The target is cold shock-like protein CspE: MSKIKGNVKWFNESKGFGFITPEDGSKDVFVHFSAIQTNGFKTLAEGQRVEFEITNGAKGPSAANVIAL

The starting binder is a nanobody, numbered sequentially along its chain: EVQLVESGGGLVQPGGSLRLSCAASGFTFSNYIMYWVRQAPGKGLEWVATIIDDGSYTYYVDSVKGRFTISRDNAKKSLYLQMNSLRAEDTAVYYCARDSYEVDSRGYYNDDDLYRGQGTLVTVSS

A model of the two together, with the target as the first chain:
């Protein structure tokens, strides 16, 4: 899958999910903390620049392999 | 035991409106992301709309954006879909669905794992 870039729209640390706005103008993409590719504290800050892949499933589009930039 | 019961489907003319309802039981409704998904005749399951647990964020598949509205009432443990400006291509069985929050065997969020009800049929026909 091709990697794309975007910015974290918001992320709720206590709930473990949020949304990313892709830089190409496509619709916001759900992100679960388990998709974050860091072994430390798995969270994202509002506005954080990220690189990620989009997967599509029964729950709609989701971010995968999310890397903070 | 998780139960989701959809209602409000029926036969409607193109351009018409329907409001679907879903009664949830057997889990703490306010803790879960909820979805509407649909299955058209002879086709696979299609995601329609998402609403997060507190109802503050919603999003939709492009084909229904501006026409459908997902909402929830956490006090009543109910999920809703207001469908306006219906088209023939909206004909499907509509399912109320709850996120499982399950991860796959590798520890990653499973974007295909849902609990869904039996569905309610919406037929849009002249």
């Amino acid at each position: 899958m091709s990697k794309i870039k975007g910015n974290v729209k918001w992320f709720n640390e206590s709930k473990g999910f949020g949304f990313i706005t892709p830089e190409d103008g496509s619709k916001d993409v759900f992100v679960h903390f388990s998709a974050i590719q860091t072994n430390g504290f798995k969270t994202l800050a509002e506005g954080q620049r990220v690189e990620f892949e989009i997967t599509n499933g029964a729950k709609g589009p989701s971010a995968a392999n999310v890397i903070a930039l | 035991e998780v139960q989701l019961v959809e209602s409000g489907g029926g036969l409607v003319q193109p351009g018409g409106s329907l409001r679907l309802s879903c009664a949830a039981s057997g889990f703490t409704f306010s803790n879960y992301i909820m979805y509407w998904v649909r299955q058209a005749p002879g086709k696979g399951l299609e995601w329609v709309a998402t609403i997060i647990d507190d109802g503050s964020y919603t999003y939709y598949v492009d084909s229904v954006k501006g026409r459908f509205t997902i909402s929830r009432d956490n006090a009543k443990k109910s999920l809703y879909l207001q469908m306006n400006s219906l088209r023939a291509e909206d004909t499907a069985v509509y399912y109320c669905a709850r996120d499982s929050y399950e991860v796959d065997s590798r520890g990653y969020y499973n974007d295909d794992d849902l609990y869904r009800g039996q569905g309610t049929l919406v037929t849009v026909s002249s």

All structures and all effects of substitutions described here are computed predictions, not measurements.

The first design, D111->S in the binder's CDR3, is predicted to leave binding about the same. Serine gives up the aspartate's hydrogen bond to target T55 but keeps the backbone-to-backbone bonds with target A58 and K59. A few contacts shift elsewhere, and the result suggests that the bond to T55 is dispensable. The starting sequence remains the running best.

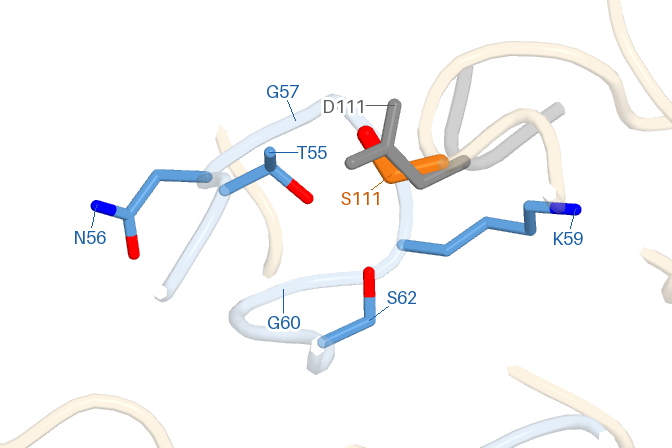
D111->S near target T55, G57 and K59, with the old side chain in gray, the new one in orange and target residues in blue. Throughout, dashed lines are the polar contacts of just the one model drawn; the description keeps to bonds found in a majority of the models.

I33->Y, in CDR1, is predicted to weaken binding. The isoleucine rests against target F17 and F30, two exposed aromatic rings that suit a compact hydrophobic partner. With tyrosine, the binder cannot be placed reliably on the target. The longer, polar-tipped side chain may not fit the space over these rings.

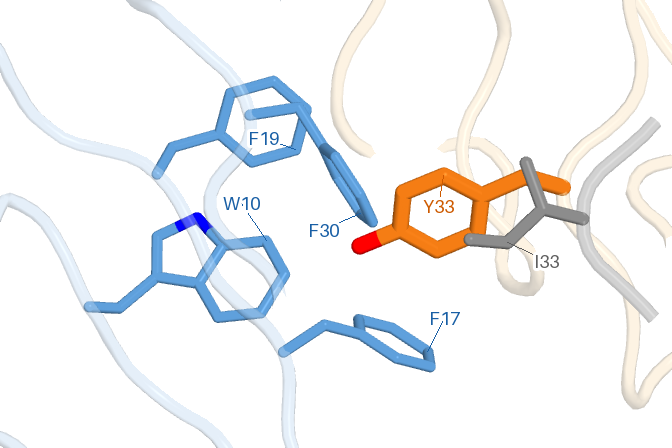
I33->Y with target W10, F17, F19 and F30.

The CDR2 substitution I52->P is expected to reduce affinity. I52 contacts the aromatic cluster of target W10, F17 and F19, whereas the proline design has no dependable binding geometry. Proline offers less hydrophobic reach and constrains the backbone, and either could disturb the fit of the loop.

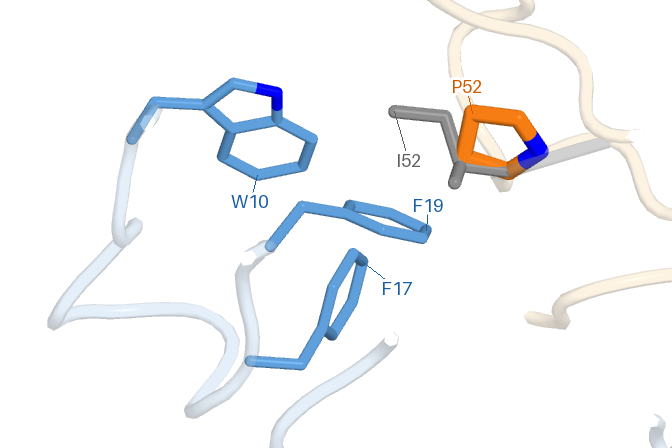
I52->P, with the variant laid onto the earlier design's pose, beside target W10, F17 and F19.

Y59->F, in CDR2, is predicted to be harmless but brings no gain, so it is not kept. The tyrosine lies against target F19 and P61. Phenylalanine holds on to F19 and trades P61 for target D28 and V29, while the backbone of binder Y60 gains a hydrogen bond to target K27. The hydroxyl at position 59 appears to be unnecessary.

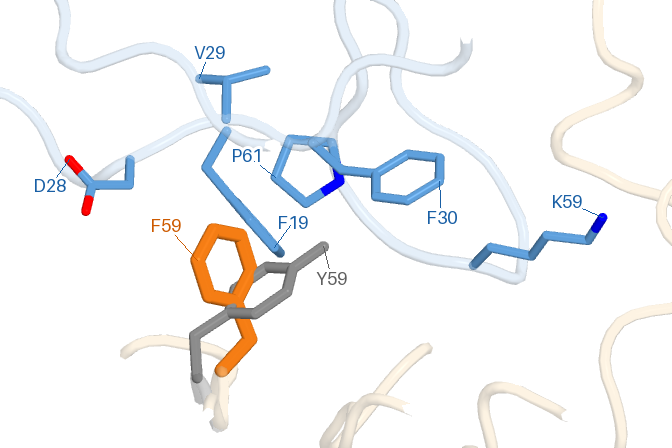
Y59->F among target F19, D28, V29 and P61.

Y108->E, in CDR3, is expected to enhance affinity, and this design becomes the running best. Neither side chain does much directly: tyrosine grazes target S34 and Q37, and glutamate only brushes S34. Elsewhere in the loop, binder V103 settles against target K15 and F17, and binder Y109 reaches target S62. Target K59 loses its hydrogen bond from Y109 and its packing with binder D99, although the salt bridge to D99 remains. The benefit may therefore come from a change in how CDR3 sits.

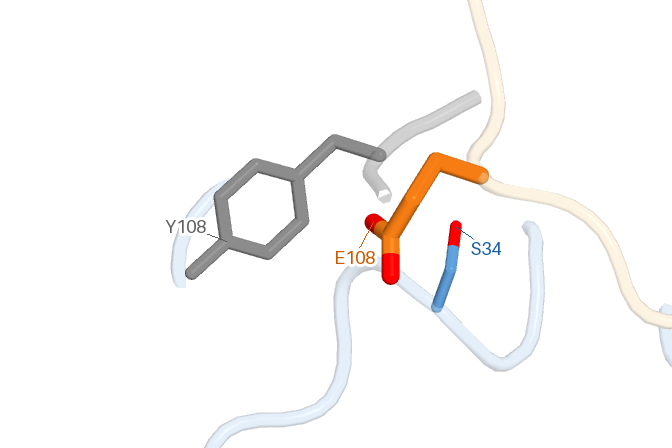
Y108->E beside target S34, with the old binder laid onto the new pose.

With D99->K in CDR3, binding is predicted to diminish sharply. The aspartate forms a salt bridge with target K59, a residue that much of CDR3 gathers around. Lysine yields no trustworthy model of the complex. A likely reason is that it replaces an attraction with two positive charges side by side.

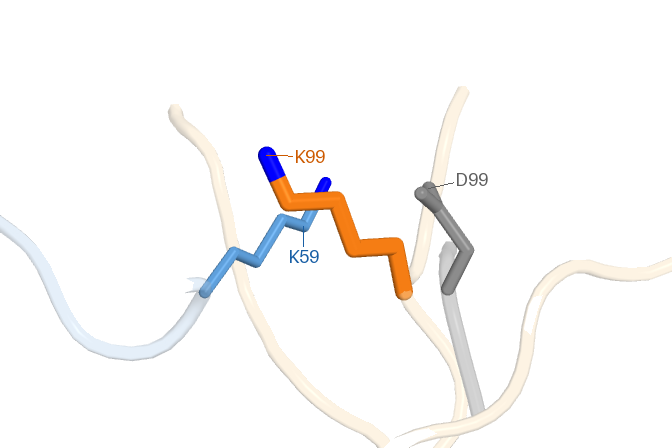
D99->K and target K59, with the variant superimposed on the earlier design's pose.

Y35->D, in CDR1, is predicted to be very harmful. The tyrosine lies against target K59, and an aromatic ring is a good partner for the long hydrocarbon stem of a lysine. With aspartate, the placement of the binder is uncertain. An opposite charge on so short a side chain apparently cannot replace the ring.

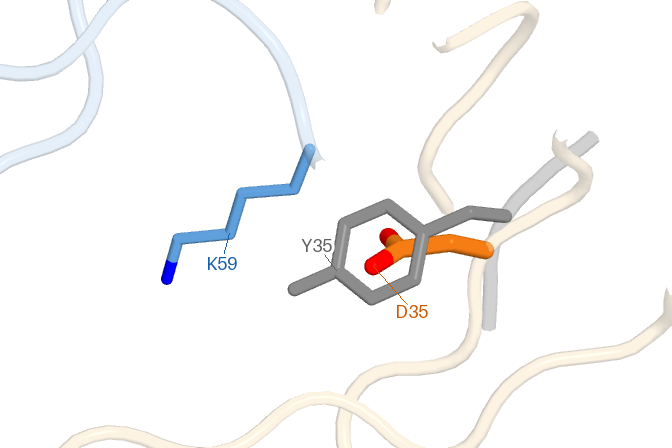
Y35->D next to target K59.

The design carrying D113->W in CDR3 is expected to have reduced affinity. D113 takes part in a backbone hydrogen bond with target K59, while tryptophan makes only glancing contact with that residue. Binder D99 regains its packing on K59, and binder Y109 leaves target S62. The bulky ring may shift the loop enough to break the bond, so even a backbone contact can depend on the side chain.

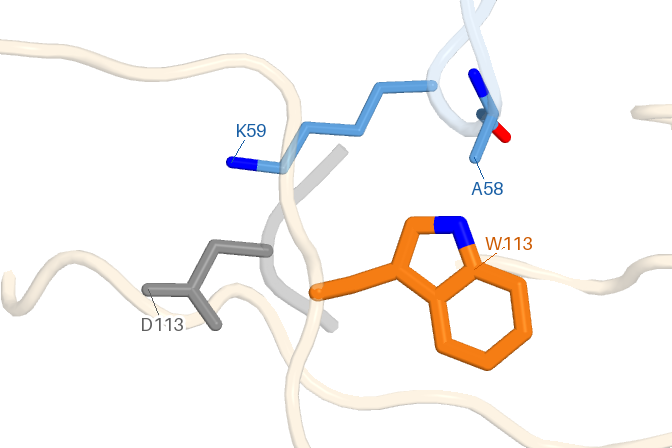
D113->W with target A58 and K59.

D104->G, in CDR3, is predicted to boost binding and joins Y108->E in the running best. The aspartate only skims target S14 and K15, but glycine forms a backbone-to-backbone hydrogen bond with K15. Having no side chain and more backbone freedom, it plausibly lets the two loops approach more closely. The contact between binder Y109 and target S62 is lost here too, which suggests that it matters little.

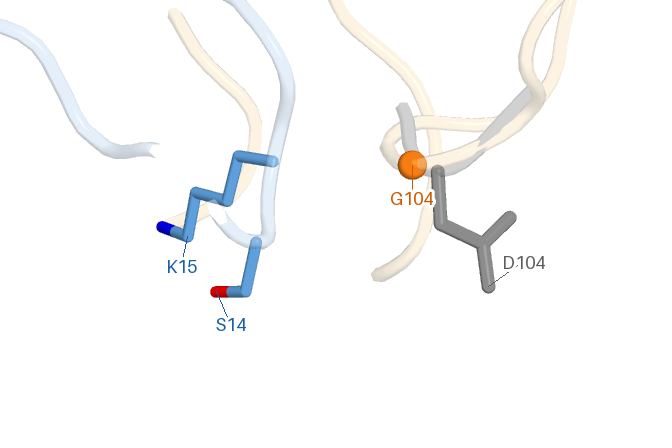
D104->G beside target S14 and K15.

Y59->I, in CDR2, is predicted to strengthen binding. Isoleucine keeps the contact with target F19 and, in place of target P61, meets the loop residues K27 and D28. Since phenylalanine made no clear difference in the starting sequence, the advantage may lie in the compact, branched shape more than in removing the hydroxyl. The running best now carries Y108->E + D104->G + Y59->I.

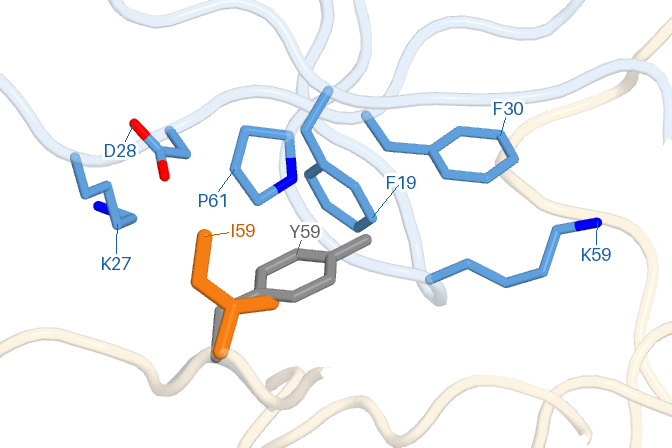
Y59->I among target F19, K27, D28 and P61.

Affinity is expected to stay about level with R106->L in CDR3. The arginine leans on target F33, a helix residue that the shorter leucine scarcely reaches. This contact seems to contribute little, and a hydrophobic side chain near an exposed ring does not automatically improve on it. The running best keeps R106.

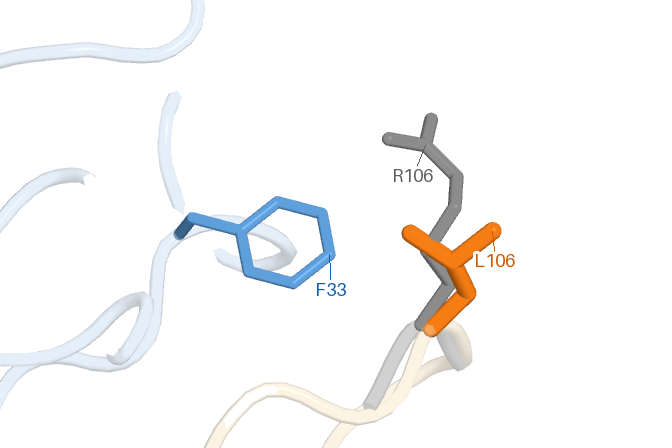
R106->L next to target F33.

Y57->P, in CDR2, is predicted to diminish binding. The tyrosine does two jobs, fitting against target K9, W10 and F19 and hydrogen bonding to target K9 and D28. Proline retains only the contacts with W10 and F19. Nearby, binder W47 loses touch with target K27, and binder I59 with D28, so the effect appears to extend beyond the substituted residue.

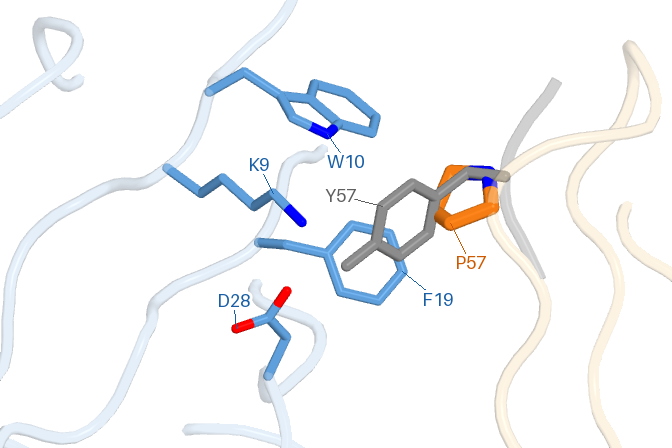
Y57->P with target K9, W10, F19 and D28.

At the same position, Y57->L is expected to reduce affinity. Leucine preserves the packing against target K9, W10 and F19 but cannot make the hydrogen bonds to K9 and D28, and binder I59 comes away from target K27 and D28. Both replacements lose those bonds, which suggests that hydrophobic bulk is not enough and that the tyrosine's hydroxyl helps hold this part of the interface together.

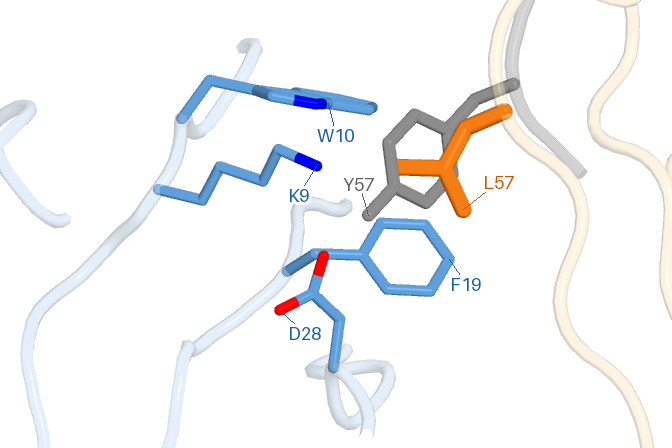
Y57->L with target K9, W10, F19 and D28.

I52->V, in CDR2, is predicted to be harmless, and the running best stays as it is. Valine is one carbon smaller but touches the same target rings, W10, F17 and F19. Set beside the proline result, this suggests that the position tolerates a little less volume as long as the side chain stays branched and hydrophobic and the backbone is left alone.

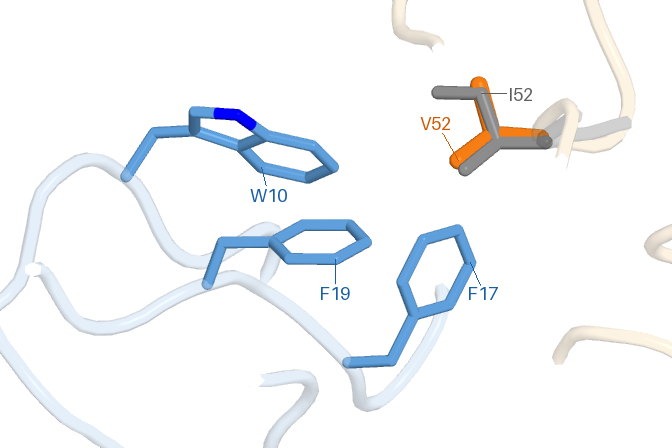
I52->V against target W10, F17 and F19.

Weaker binding is predicted for D53->P in CDR2. The aspartate lies against target K15 and forms a salt bridge with it. Proline does neither and only grazes target F17. The neighboring binder residue D54 also loses its salt bridge to K15, perhaps because proline reshapes the turn, so one substitution deprives that lysine of both acidic partners.

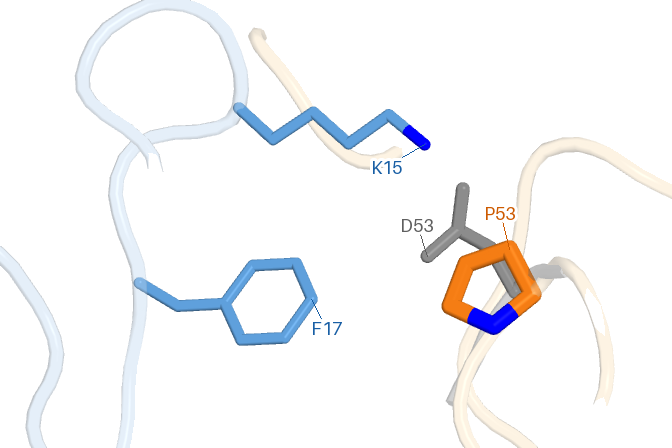
D53->P near target K15 and F17.

I59->K, in CDR2, is expected to reduce affinity greatly. The isoleucine sits against target F19, K27 and D28, and the lysine design gives no reliable arrangement of the two proteins. Tyrosine, phenylalanine and isoleucine all offer F19 a nonpolar surface. Lysine probably brings a charge into that contact, close to the like charge of target K27, and nearby D28 seems unable to compensate.

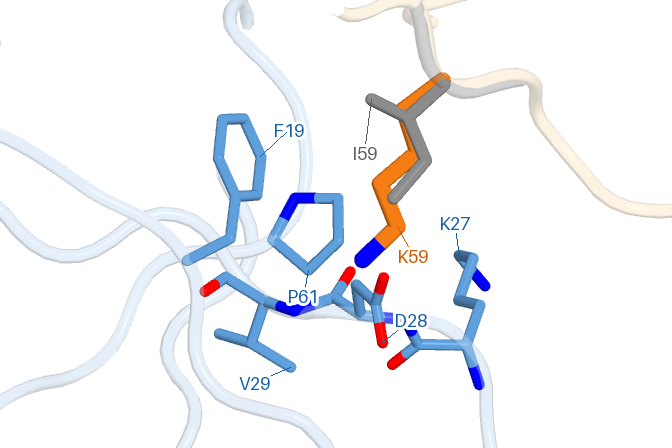
I59->K, with the variant laid onto the earlier design's pose, among target F19, K27, D28 and P61.

Y35->D, now made in the running best with three substitutions, is predicted to weaken binding severely. This time the model shows the aspartate, which hardly reaches target K59 where the tyrosine rested against it. The result agrees with the earlier one and supports the idea that CDR1 needs a side chain long enough to cover this lysine.

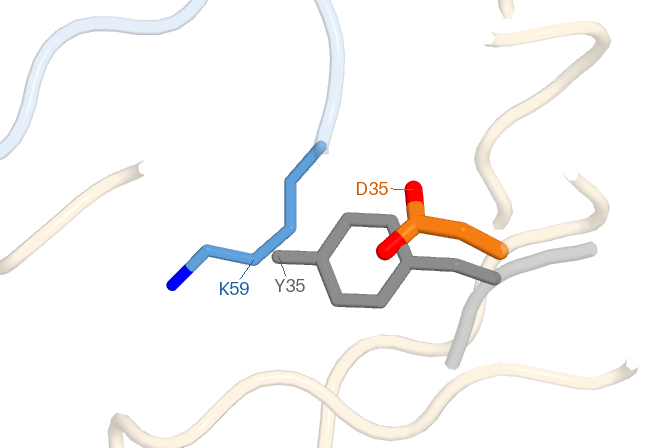
Y35->D beside target K59.

I33->W, in CDR1, is predicted to be very harmful. Tryptophan keeps the isoleucine's contacts with target F17 and F30 and adds target F19. However, binder I52 loses F17 and F19, and binder D53 no longer lies against target K15. The large ring seems to win its extra contact by crowding out CDR2. Together with the tyrosine result, this points to a size limit at position 33.

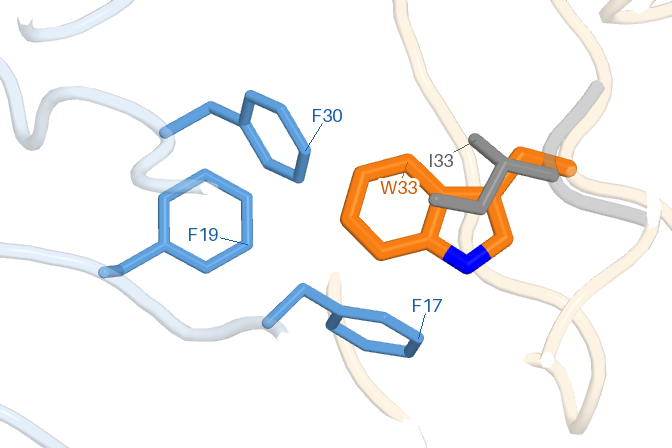
I33->W against target F17, F19 and F30.

Y35->E, in CDR1, is predicted to diminish binding, though less than aspartate does. Like tyrosine, glutamate reaches far enough to rest on target K59, which may explain the milder loss. In CDR3, binder Y109 loses its backbone hydrogen bond with target S34, and binder D111 loses its own with K59. New bonds from binder Y101 and R106 to the backbone of target K15 and E13, respectively, do not make up the difference. Neither acid matches the aromatic ring.

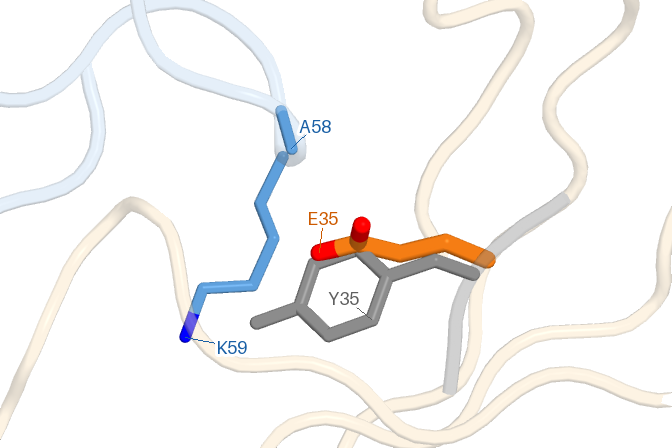
Y35->E with target A58 and K59.

The best design overall carries Y59->I + D104->G + Y108->E. It is predicted to bind far more strongly than the starting nanobody, and its interface is modelled with confidence.

Its sequence is: EVQLVESGGGLVQPGGSLRLSCAASGFTFSNYIMYWVRQAPGKGLEWVATIIDDGSYTIYVDSVKGRFTISRDNAKKSLYLQMNSLRAEDTAVYYCARDSYEVGSRGEYNDDDLYRGQGTLVTVSS

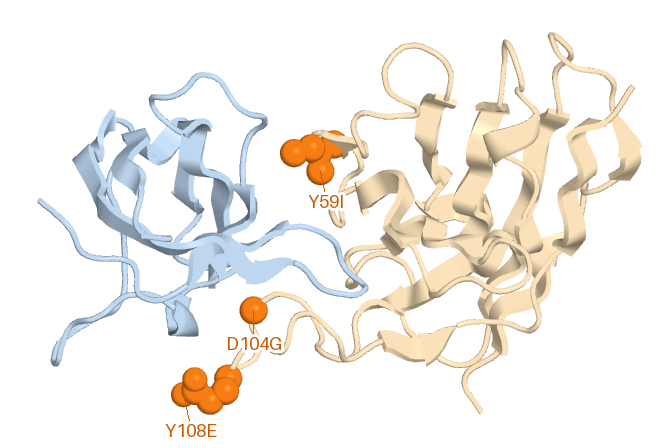
The whole final complex, with the target in pale blue, the binder in pale orange and the side chains that differ from the start as orange spheres.

The predictions favor a binder that covers CspE's aromatic face, made of W10, F17, F19 and F30, with compact, branched hydrophobic side chains: isoleucine at binder positions 33 and 59, and isoleucine or valine at 52. Beside these, they favor tyrosine at 57, which combines ring packing with hydrogen bonds to target K9 and D28.

Two target lysines carry much of the remaining modelled interface. K59 is best served by a tyrosine at binder position 35 and an aspartate at 99, with binder W47, Y109 and L114 around it and backbone hydrogen bonds from N110, D111 and D113. K15 pairs with the binder's acidic D53 and D54, touches V103 and bonds to the backbone of a glycine at 104. Glutamate is preferred to tyrosine at binder position 108, apparently for an indirect reason, while leucine at 106 and serine at 111 are tolerated.

The predictions disfavor large aromatics at binder position 33, acids at 35, lysine at 59 or 99, tryptophan at 113, leucine at 57, and proline at 52, 53 or 57 in CDR2.